# Minibinder design against a glutaredoxin family protein from Pseudomonadota

Target sequence: MSLTSSPTPSGSDALQFLIYSRSYCHLCEDLRGALLAALGETAARVEMVDVDADAALVAQYDELVPVLMGCDREGRWVQLCHYHLDEAALRKFLASR

Starting binder: QNFSEEDMKEIVRELRKRGLPKKVVRQVKNEMRYMQRVGLSRETVRRIFETFFDSEELRRAKDDREMLQLLSRLIDEGIEEQRRRLAQ

Predicted complex (target, then binder):
């Protein structure tokens, strides 16, 4: 019996996504909704990360927001698409997991 | 009467002419991508931005957040208005 339910990052077994996002961003919520619809009942963690809270994220992603990132089997975050969901890119990512 | 790339450029020019912050201009450009995706007509988008540019709320806005919050509300209202017109 495991006595901890602490959120230890278990990178290779769980689907994890993040979306670099902003407040007052309809396009951001549209991407999130499309991702959730495409995943359906597949269990996944999807985190919305506000780029404006971090100057380094602004410097890197300001012009690209919203950006969908997926965590691969090796625990590396890879960019899947930005602005709108790229379903082919998502399918390829899921197949490689 | 589709909302076009030329329409977007005109709105960006007006945002810059009025001296809105660069972050606001960038985010408005991305919101216009959304407006195009959901099929807002040129007329609906025109009314959204006319209301935005003419509003006292914009003139009194203290920071980028207040400007974007105002625009976000106007977009929601414009979508609802267009839906009502098309349902008649």
């Amino acid at each position: 019996m495991s006595l901890t339910s602490s959120p230890t990052p278990s990178g290779s077994d769980a689907l994890q996504f993040l979306i670099y996002s902003r407040s007052y961003c309809h396009l951001c919520e549209d991407l999130r909704g499309a991702l959730l619809a495409a995943l359906g009942e597949t269990a996944a963690r999807v985190e919305m990360v506000d780029v404006d809270a971090d100057a380094a994220l602004v410097a890197q992603y300001d012009e690209l927001v919203p950006v969908l990132m997926g965590c691969d089997r090796e625990g590396r975050w890879v960019q899947l698409c930005h602005y709108h969901l790229d379903e082919a890119a998502l399918r390829k990512f899921l197949a490689s997991r | 009467q589709n909302f076009s790339e030329e329409d977007m450029k005109e709105i960006v020019r007006e945002l810059r002419k009025r001296g809105l912050p660069k972050k606001v201009v960038r985010q408005v450009k991305n919101e216009m991508r959304y407006m195009q995706r959901v099929g807002l007509s040129r007329e609906t988008v025109r009314r959204i931005f006319e209301t935005f540019f003419d509003s006292e709320e914009l003139r009194r806005a203290k920071d980028d957040r207040e400007m974007l919050q105002l625009l976000s509300r106007l977009i929601d209202e414009g979508i609802e208005e267009q839906r009502r017109r098309l349902a008649q």

All structures here are computed, and every verdict on binding comes from a prediction of the interface, with nothing measured.

## Phe23, Glu26 and Leu75

With phenylalanine in place of the binder's Lys23, glutamate in place of Arg26 and leucine in place of Ile75, the mutant ranks worse than the starting design, which remains the baseline.

In helix 2, Phe23 rests against target Arg22 but gives up the lysine's salt bridge to target Asp52. Glu26 loses the arginine's bridges to target Asp62 and Glu63, while Leu75, in helix 5, still touches target His26. Removing positive charge beside an acidic patch is the likely cost.

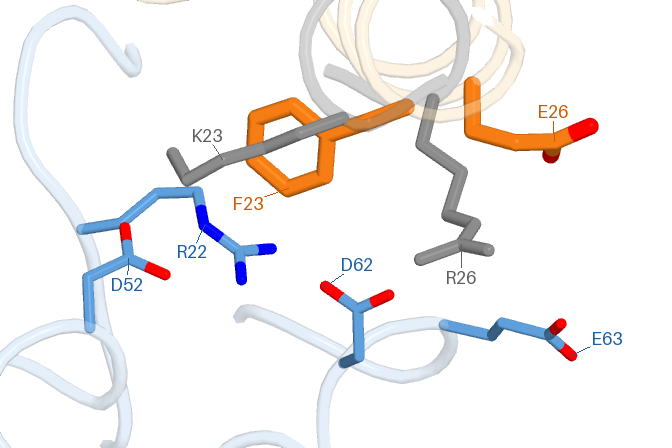
Phenylalanine in place of Lys23 and glutamate in place of Arg26 near target Arg22, Asp52, Asp62 and Glu63, with old side chains gray, new ones orange and target residues blue. Throughout, dashed lines are the polar contacts of just the one model drawn; a bond that most other predictions lack is treated as absent in the text.

## Glu23, Arg34 and Phe68

Glutamate in place of Lys23, arginine in place of Tyr34 and phenylalanine in place of Leu68 make predicted affinity decrease sharply.

No reliable complex emerges, so only the old contacts offer clues. Glu23 would face the like-charged target Asp52, and Arg34 removes a ring that lies against target His26, Leu27 and Asp30. Phe68 might also crowd target Tyr24.

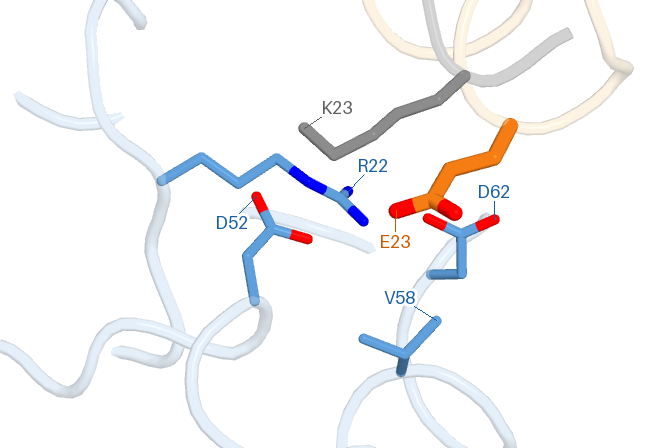
Glutamate in place of Lys23, overlaid on the baseline pose near target Arg22 and Asp52.

## Lys34, Met69 and Gln72

Lysine in place of Tyr34, methionine in place of Gln69 and glutamine in place of Ser72 are strongly disfavored by the calculation.

The binder's placement is again uncertain. Its old residues at 69 and 72 both touch target Tyr24. Lysine could in principle pair with target Asp30, but is probably a poor substitute for a ring over target Leu27.

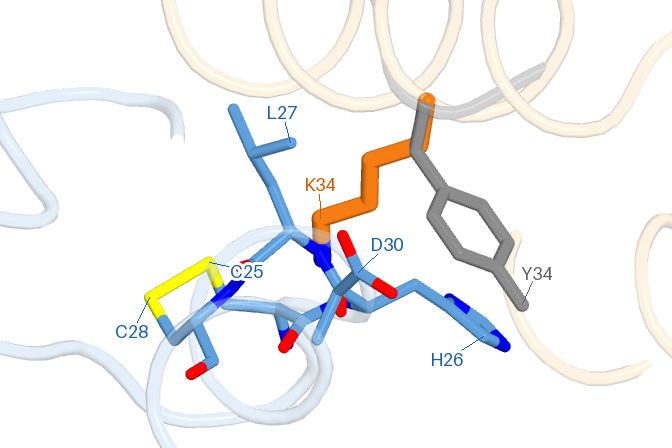
Lysine in place of Tyr34, overlaid on the baseline pose near target His26, Leu27 and Asp30.

## Val30, Gly34 and Leu65

A mutant with valine in place of Asn30, glycine in place of Tyr34 and leucine in place of Arg65 ranks far worse.

It has no dependable docked structure. Valine's side chain cannot repeat the asparagine's hydrogen bond to the backbone of target Val65, glycine strips away the ring at 34, and leucine shortens a side chain that meets target Tyr24. Any of these could contribute.

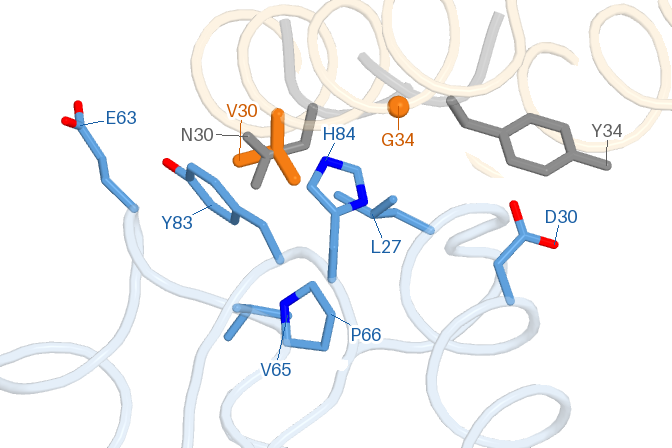
Valine in place of Asn30 and glycine in place of Tyr34, with target Leu27, Asp30 and Val65.

## Pro31, Tyr33 and Lys76

With proline in place of Glu31, tyrosine in place of Arg33 and lysine in place of Asp76, the binder is predicted to bind much worse.

The calculation settles on no clear arrangement. In the baseline, Glu31 hydrogen-bonds to the backbone of target His26 and Leu27, and both it and Asp76 bond to the histidine side chain. Proline cannot do this and may distort helix 2. The effect of replacing Arg33, beside target Leu27 and Tyr83, cannot be separated out.

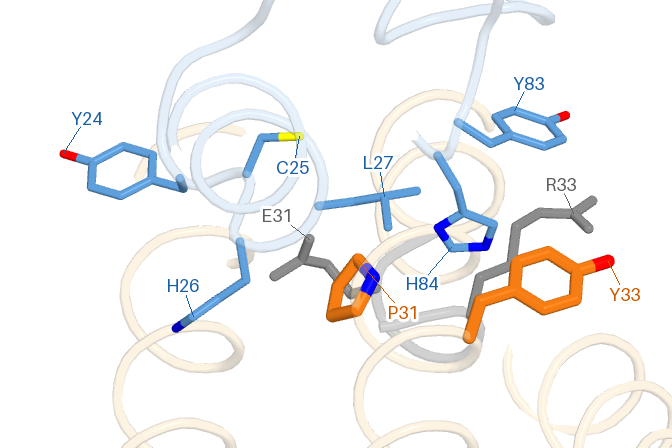
Proline in place of Glu31 and tyrosine in place of Arg33, overlaid on the baseline pose near target His26, Leu27 and Tyr83.

## Asp31, Val33, Asn34 and Ala65

Aspartate in place of Glu31, valine in place of Arg33, asparagine in place of Tyr34 and alanine in place of Arg65 bring a large decrease in predicted affinity.

Every edit shortens an interface side chain, and no trustworthy pose results. Aspartate keeps the charge at 31 but may not reach the target backbone.

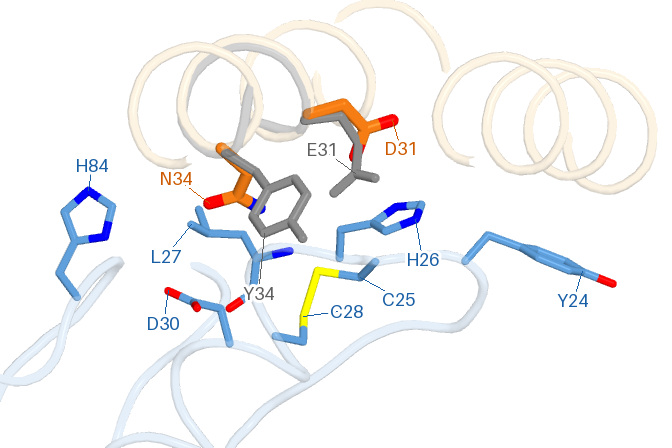
Aspartate in place of Glu31 and asparagine in place of Tyr34, overlaid on the baseline pose near target Cys25, His26 and Leu27.

## Phe37, Arg69 and Tyr72

With phenylalanine in place of Arg37, arginine in place of Gln69 and tyrosine in place of Ser72, predicted affinity increases. All three edits enter the new baseline.

Where serine touches only target Tyr24, Tyr72 also reaches target His26 and Glu29, hydrogen-bonding to the latter. Arg69 stays against target Tyr24. Phe37 keeps contact with target His84 but forfeits a salt bridge to target Asp30, and binder Glu31 loses its bond to the target's Leu27 backbone. The broader reach of Tyr72 plausibly offsets these losses, though no mutant isolates it.

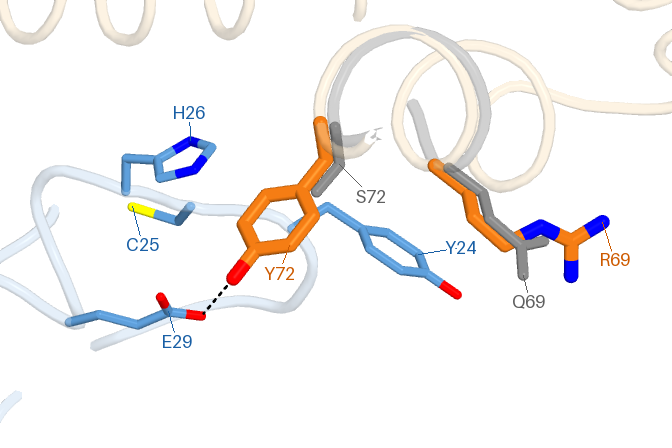
Tyrosine in place of Ser72 and arginine in place of Gln69, with target Tyr24, His26 and Glu29.

## Tyr30, Val31 and Lys65

Tyrosine in place of Asn30, valine in place of Glu31 and lysine in place of Arg65 rank far below the new baseline.

The model cannot dock this mutant with confidence. Valine removes the carboxylate that bonds to target His26, and tyrosine may be too bulky between target Leu27 and Val65. Lysine, beside target Tyr24, is chemically the mildest edit.

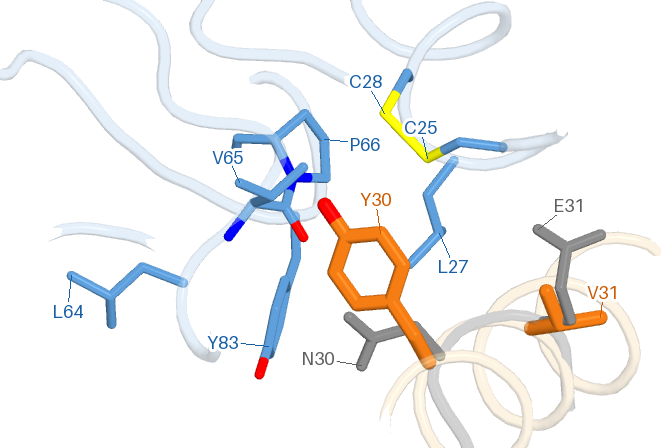
Tyrosine in place of Asn30 and valine in place of Glu31, overlaid on the baseline pose near target Cys25, Leu27 and Val65.

## Tyr26, His34 and Gln76

The mutant carrying tyrosine in place of Arg26, histidine in place of Tyr34 and glutamine in place of Asp76 is heavily disfavored by the calculation.

His34 keeps the tyrosine's neighbors, but Tyr26 loses the salt bridge to target Asp62. Gln76 touches target His26 without hydrogen-bonding to it, and binder Glu31 also loses its bond to that side chain. New backbone hydrogen bonds from binder Glu31 and Tyr72 apparently do not compensate.

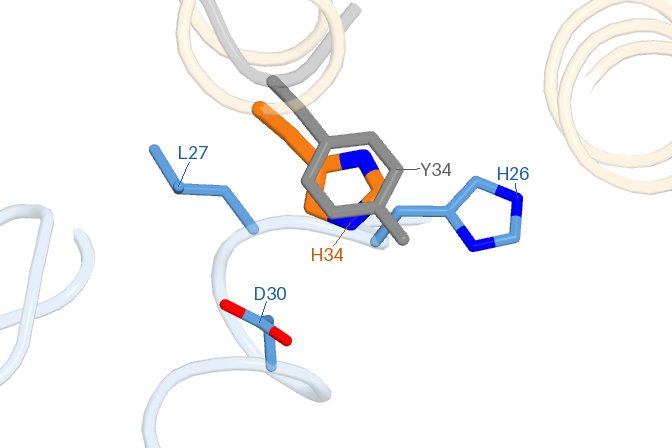
Histidine in place of Tyr34, with target His26, Leu27 and Asp30.

## Pro5, Gly23 and Lys72

Given proline in place of Glu5, glycine in place of Lys23 and lysine in place of Tyr72, the design is predicted to bind worse.

Lys72 still touches target Tyr24 and His26 and forms a salt bridge with target Glu29. Gly23, however, loses the bridge to target Asp52 and may loosen helix 2, where Gln27 drops its bond to the backbone of target Ser23. Position 5, in helix 1, makes no lasting contact either way.

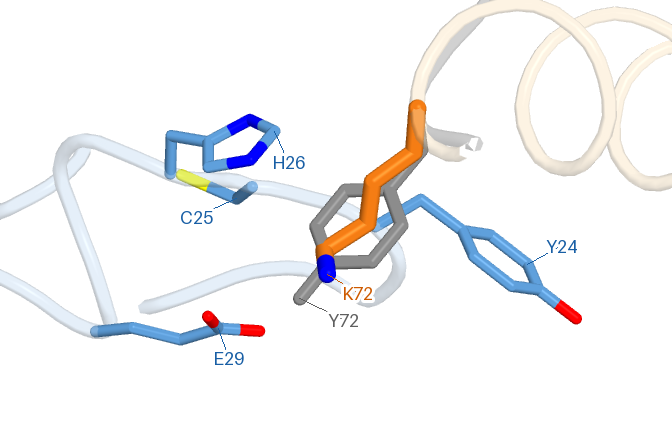
Lysine in place of Tyr72, with target Tyr24, His26 and Glu29.

## Phe34, Met69 and Arg72

Phenylalanine in place of Tyr34, methionine in place of Arg69 and arginine in place of Tyr72 leave predicted affinity essentially unchanged, and the baseline stands.

Phe34 covers target His26 and Leu27 without reaching target Asp30, suggesting that the ring matters more than the hydroxyl. Met69 maintains contact with target Tyr24, while Arg72 leaves that residue and pairs with target Glu29. Binder Arg26 switches its salt bridge from target Asp62 to Asp52.

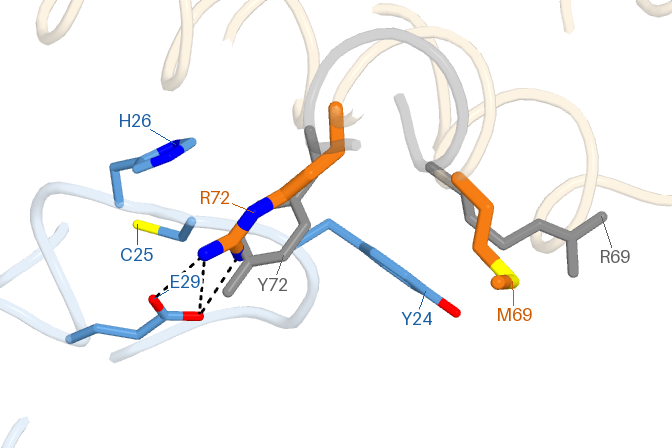
Arginine in place of Tyr72 and methionine in place of Arg69, with target Tyr24, His26 and Glu29.

## Asp30, Pro37 and Ser68

With aspartate in place of Asn30, proline in place of Phe37 and serine in place of Leu68, the mutant ranks worse.

The new aspartate pairs with target Arg22 but abandons target Leu27 and the Val65 backbone, perhaps because it cannot donate a hydrogen bond as asparagine does. Pro37 only grazes target His84 and may bend the helix, while Ser68 still meets target Tyr24. Binder Arg26 also loses its bridge to target Asp62.

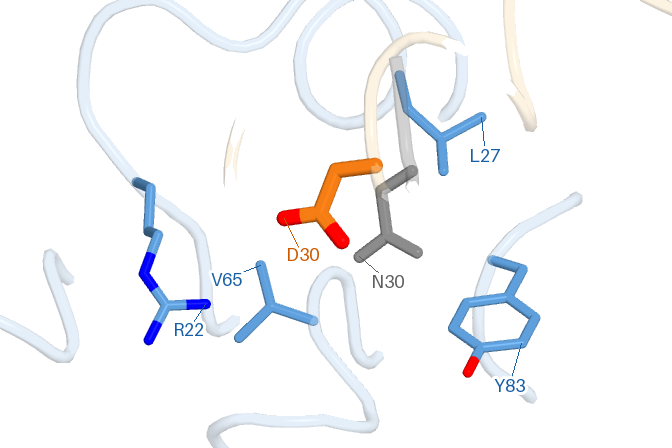
Aspartate in place of Asn30, with target Arg22, Leu27 and Val65.

## Glu26, Gln31, Phe34 and Met75

Predicted affinity decreases steeply with glutamate in place of Arg26, glutamine in place of Glu31, phenylalanine in place of Tyr34 and methionine in place of Ile75.

No credible pose is found. Phe34 is tolerated in an earlier mutant, so suspicion falls more on the reversed charge facing target Asp62 and Glu63 and the lost charge beside target His26. Met75, also beside that histidine, cannot be judged separately.

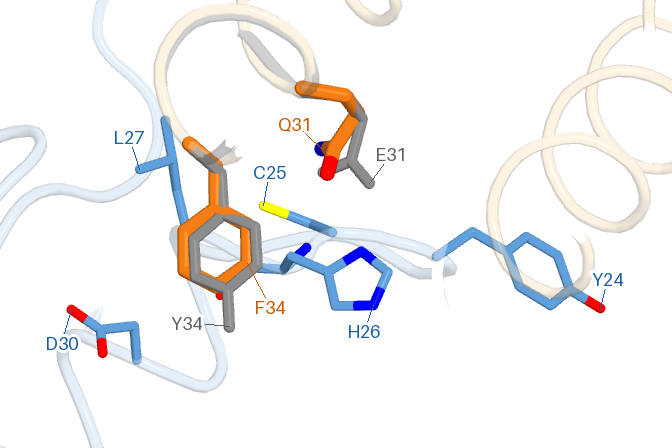
Phenylalanine in place of Tyr34 and glutamine in place of Glu31, overlaid on the baseline pose near target His26 and Leu27.

## His34, Gly37 and Leu69

Histidine in place of Tyr34, glycine in place of Phe37 and leucine in place of Arg69 give a mutant predicted to bind far worse.

His34 no longer reaches target Asp30, Gly37 leaves target His84 uncovered, and binder Asn30 and Arg33 lose touch with target Leu27. Leu69 keeps the contact with target Tyr24. A smaller, more polar ring next to a flexible glycine probably weakens the grip of helix 2.

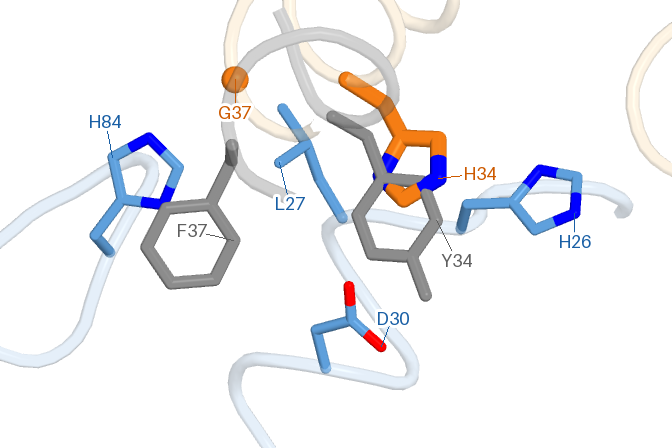
Histidine in place of Tyr34 and glycine in place of Phe37, with target His26, Leu27, Asp30 and His84.

## Leu5, Met27, Leu32 and Gly68

Leucine in place of Glu5, methionine in place of Gln27, leucine in place of Met32 and glycine in place of Leu68 are favored by the calculation. This mutant becomes the baseline.

Met27 trades the glutamine's contact with target Arg22 and its backbone bonds to target Ser23 and Tyr24 for nonpolar contact with the tyrosine. Gly68 scarcely meets that residue and may make room for the methionine. Binder Arg26 shifts its salt bridge to target Asp52. Positions 5 and 32 have no stable target contact before or after, so contacts cannot reveal their contribution.

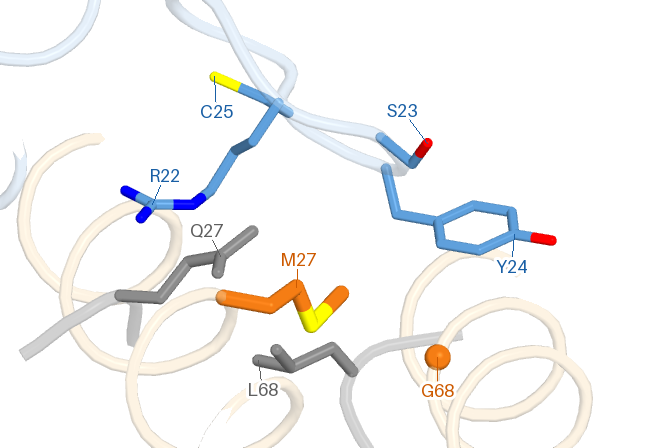
Methionine in place of Gln27 and glycine in place of Leu68, with target Arg22, Ser23 and Tyr24.

## Arg23, Gly31, Lys37 and Gln69

With arginine in place of Lys23, glycine in place of Glu31, lysine in place of Phe37 and glutamine in place of Arg69, the design ranks far worse.

Its docking is unresolved. Arg23 keeps a positive charge near target Asp52, Lys37 removes the ring against target His84, and Gln69 restores the starting residue by target Tyr24. Gly31 is the likeliest cause, since it erases the side chain that meets target Cys25 and hydrogen-bonds to His26.

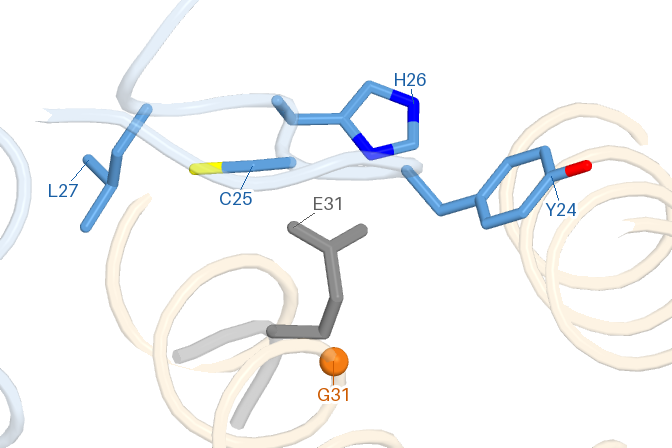
Glycine in place of Glu31, overlaid on the baseline pose near target Cys25 and His26.

## The resulting design

The best design carries Leu5, Met27, Leu32, Phe37, Gly68, Arg69 and Tyr72. It ranks far better than the start, and its interface is predicted with confidence.

Final binder: QNFSLEDMKEIVRELRKRGLPKKVVRMVKNELRYMQFVGLSRETVRRIFETFFDSEELRRAKDDREMGRLLYRLIDEGIEEQRRRLAQ

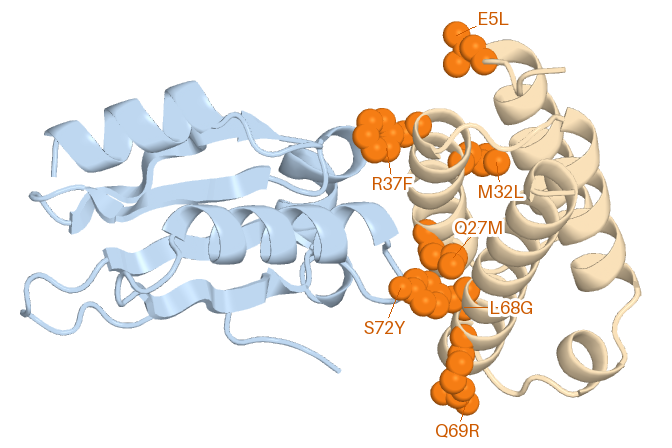
The whole final complex, with the target pale blue, the binder pale orange and side chains that differ from the start as orange spheres.

## What this target wants

The predictions favor helices 2 and 5 closing around target Tyr24 to Leu27, though grouped edits make each positional preference an inference. Binder Glu31 appears central: every mutant replacing it, even with aspartate or glutamine, ranks far worse. It and Asp76 hydrogen-bond to target His26, with binder Ile75 alongside. Position 34 suits tyrosine or phenylalanine over target His26 and Leu27, and binder Asn30 supplies an amide for the target's Val65 backbone.

Around target Tyr24, the calculation favors a binder with methionine at 27, long side chains at 65 and 69, and tyrosine at 72, where arginine also seems tolerated. Position 68 needs no bulk. At the edges, binder Phe37 suits target His84 and Arg33 bonds to target Tyr83, while Lys23, Arg26 and Lys29 complement target Asp52, Asp62 and Glu63.

The predictions argue against removing or reversing the binder's charge at 23 or 26, replacing Asn30 or Glu31, putting small or strongly polar residues at 34, and introducing proline or glycine along the contact face of helix 2.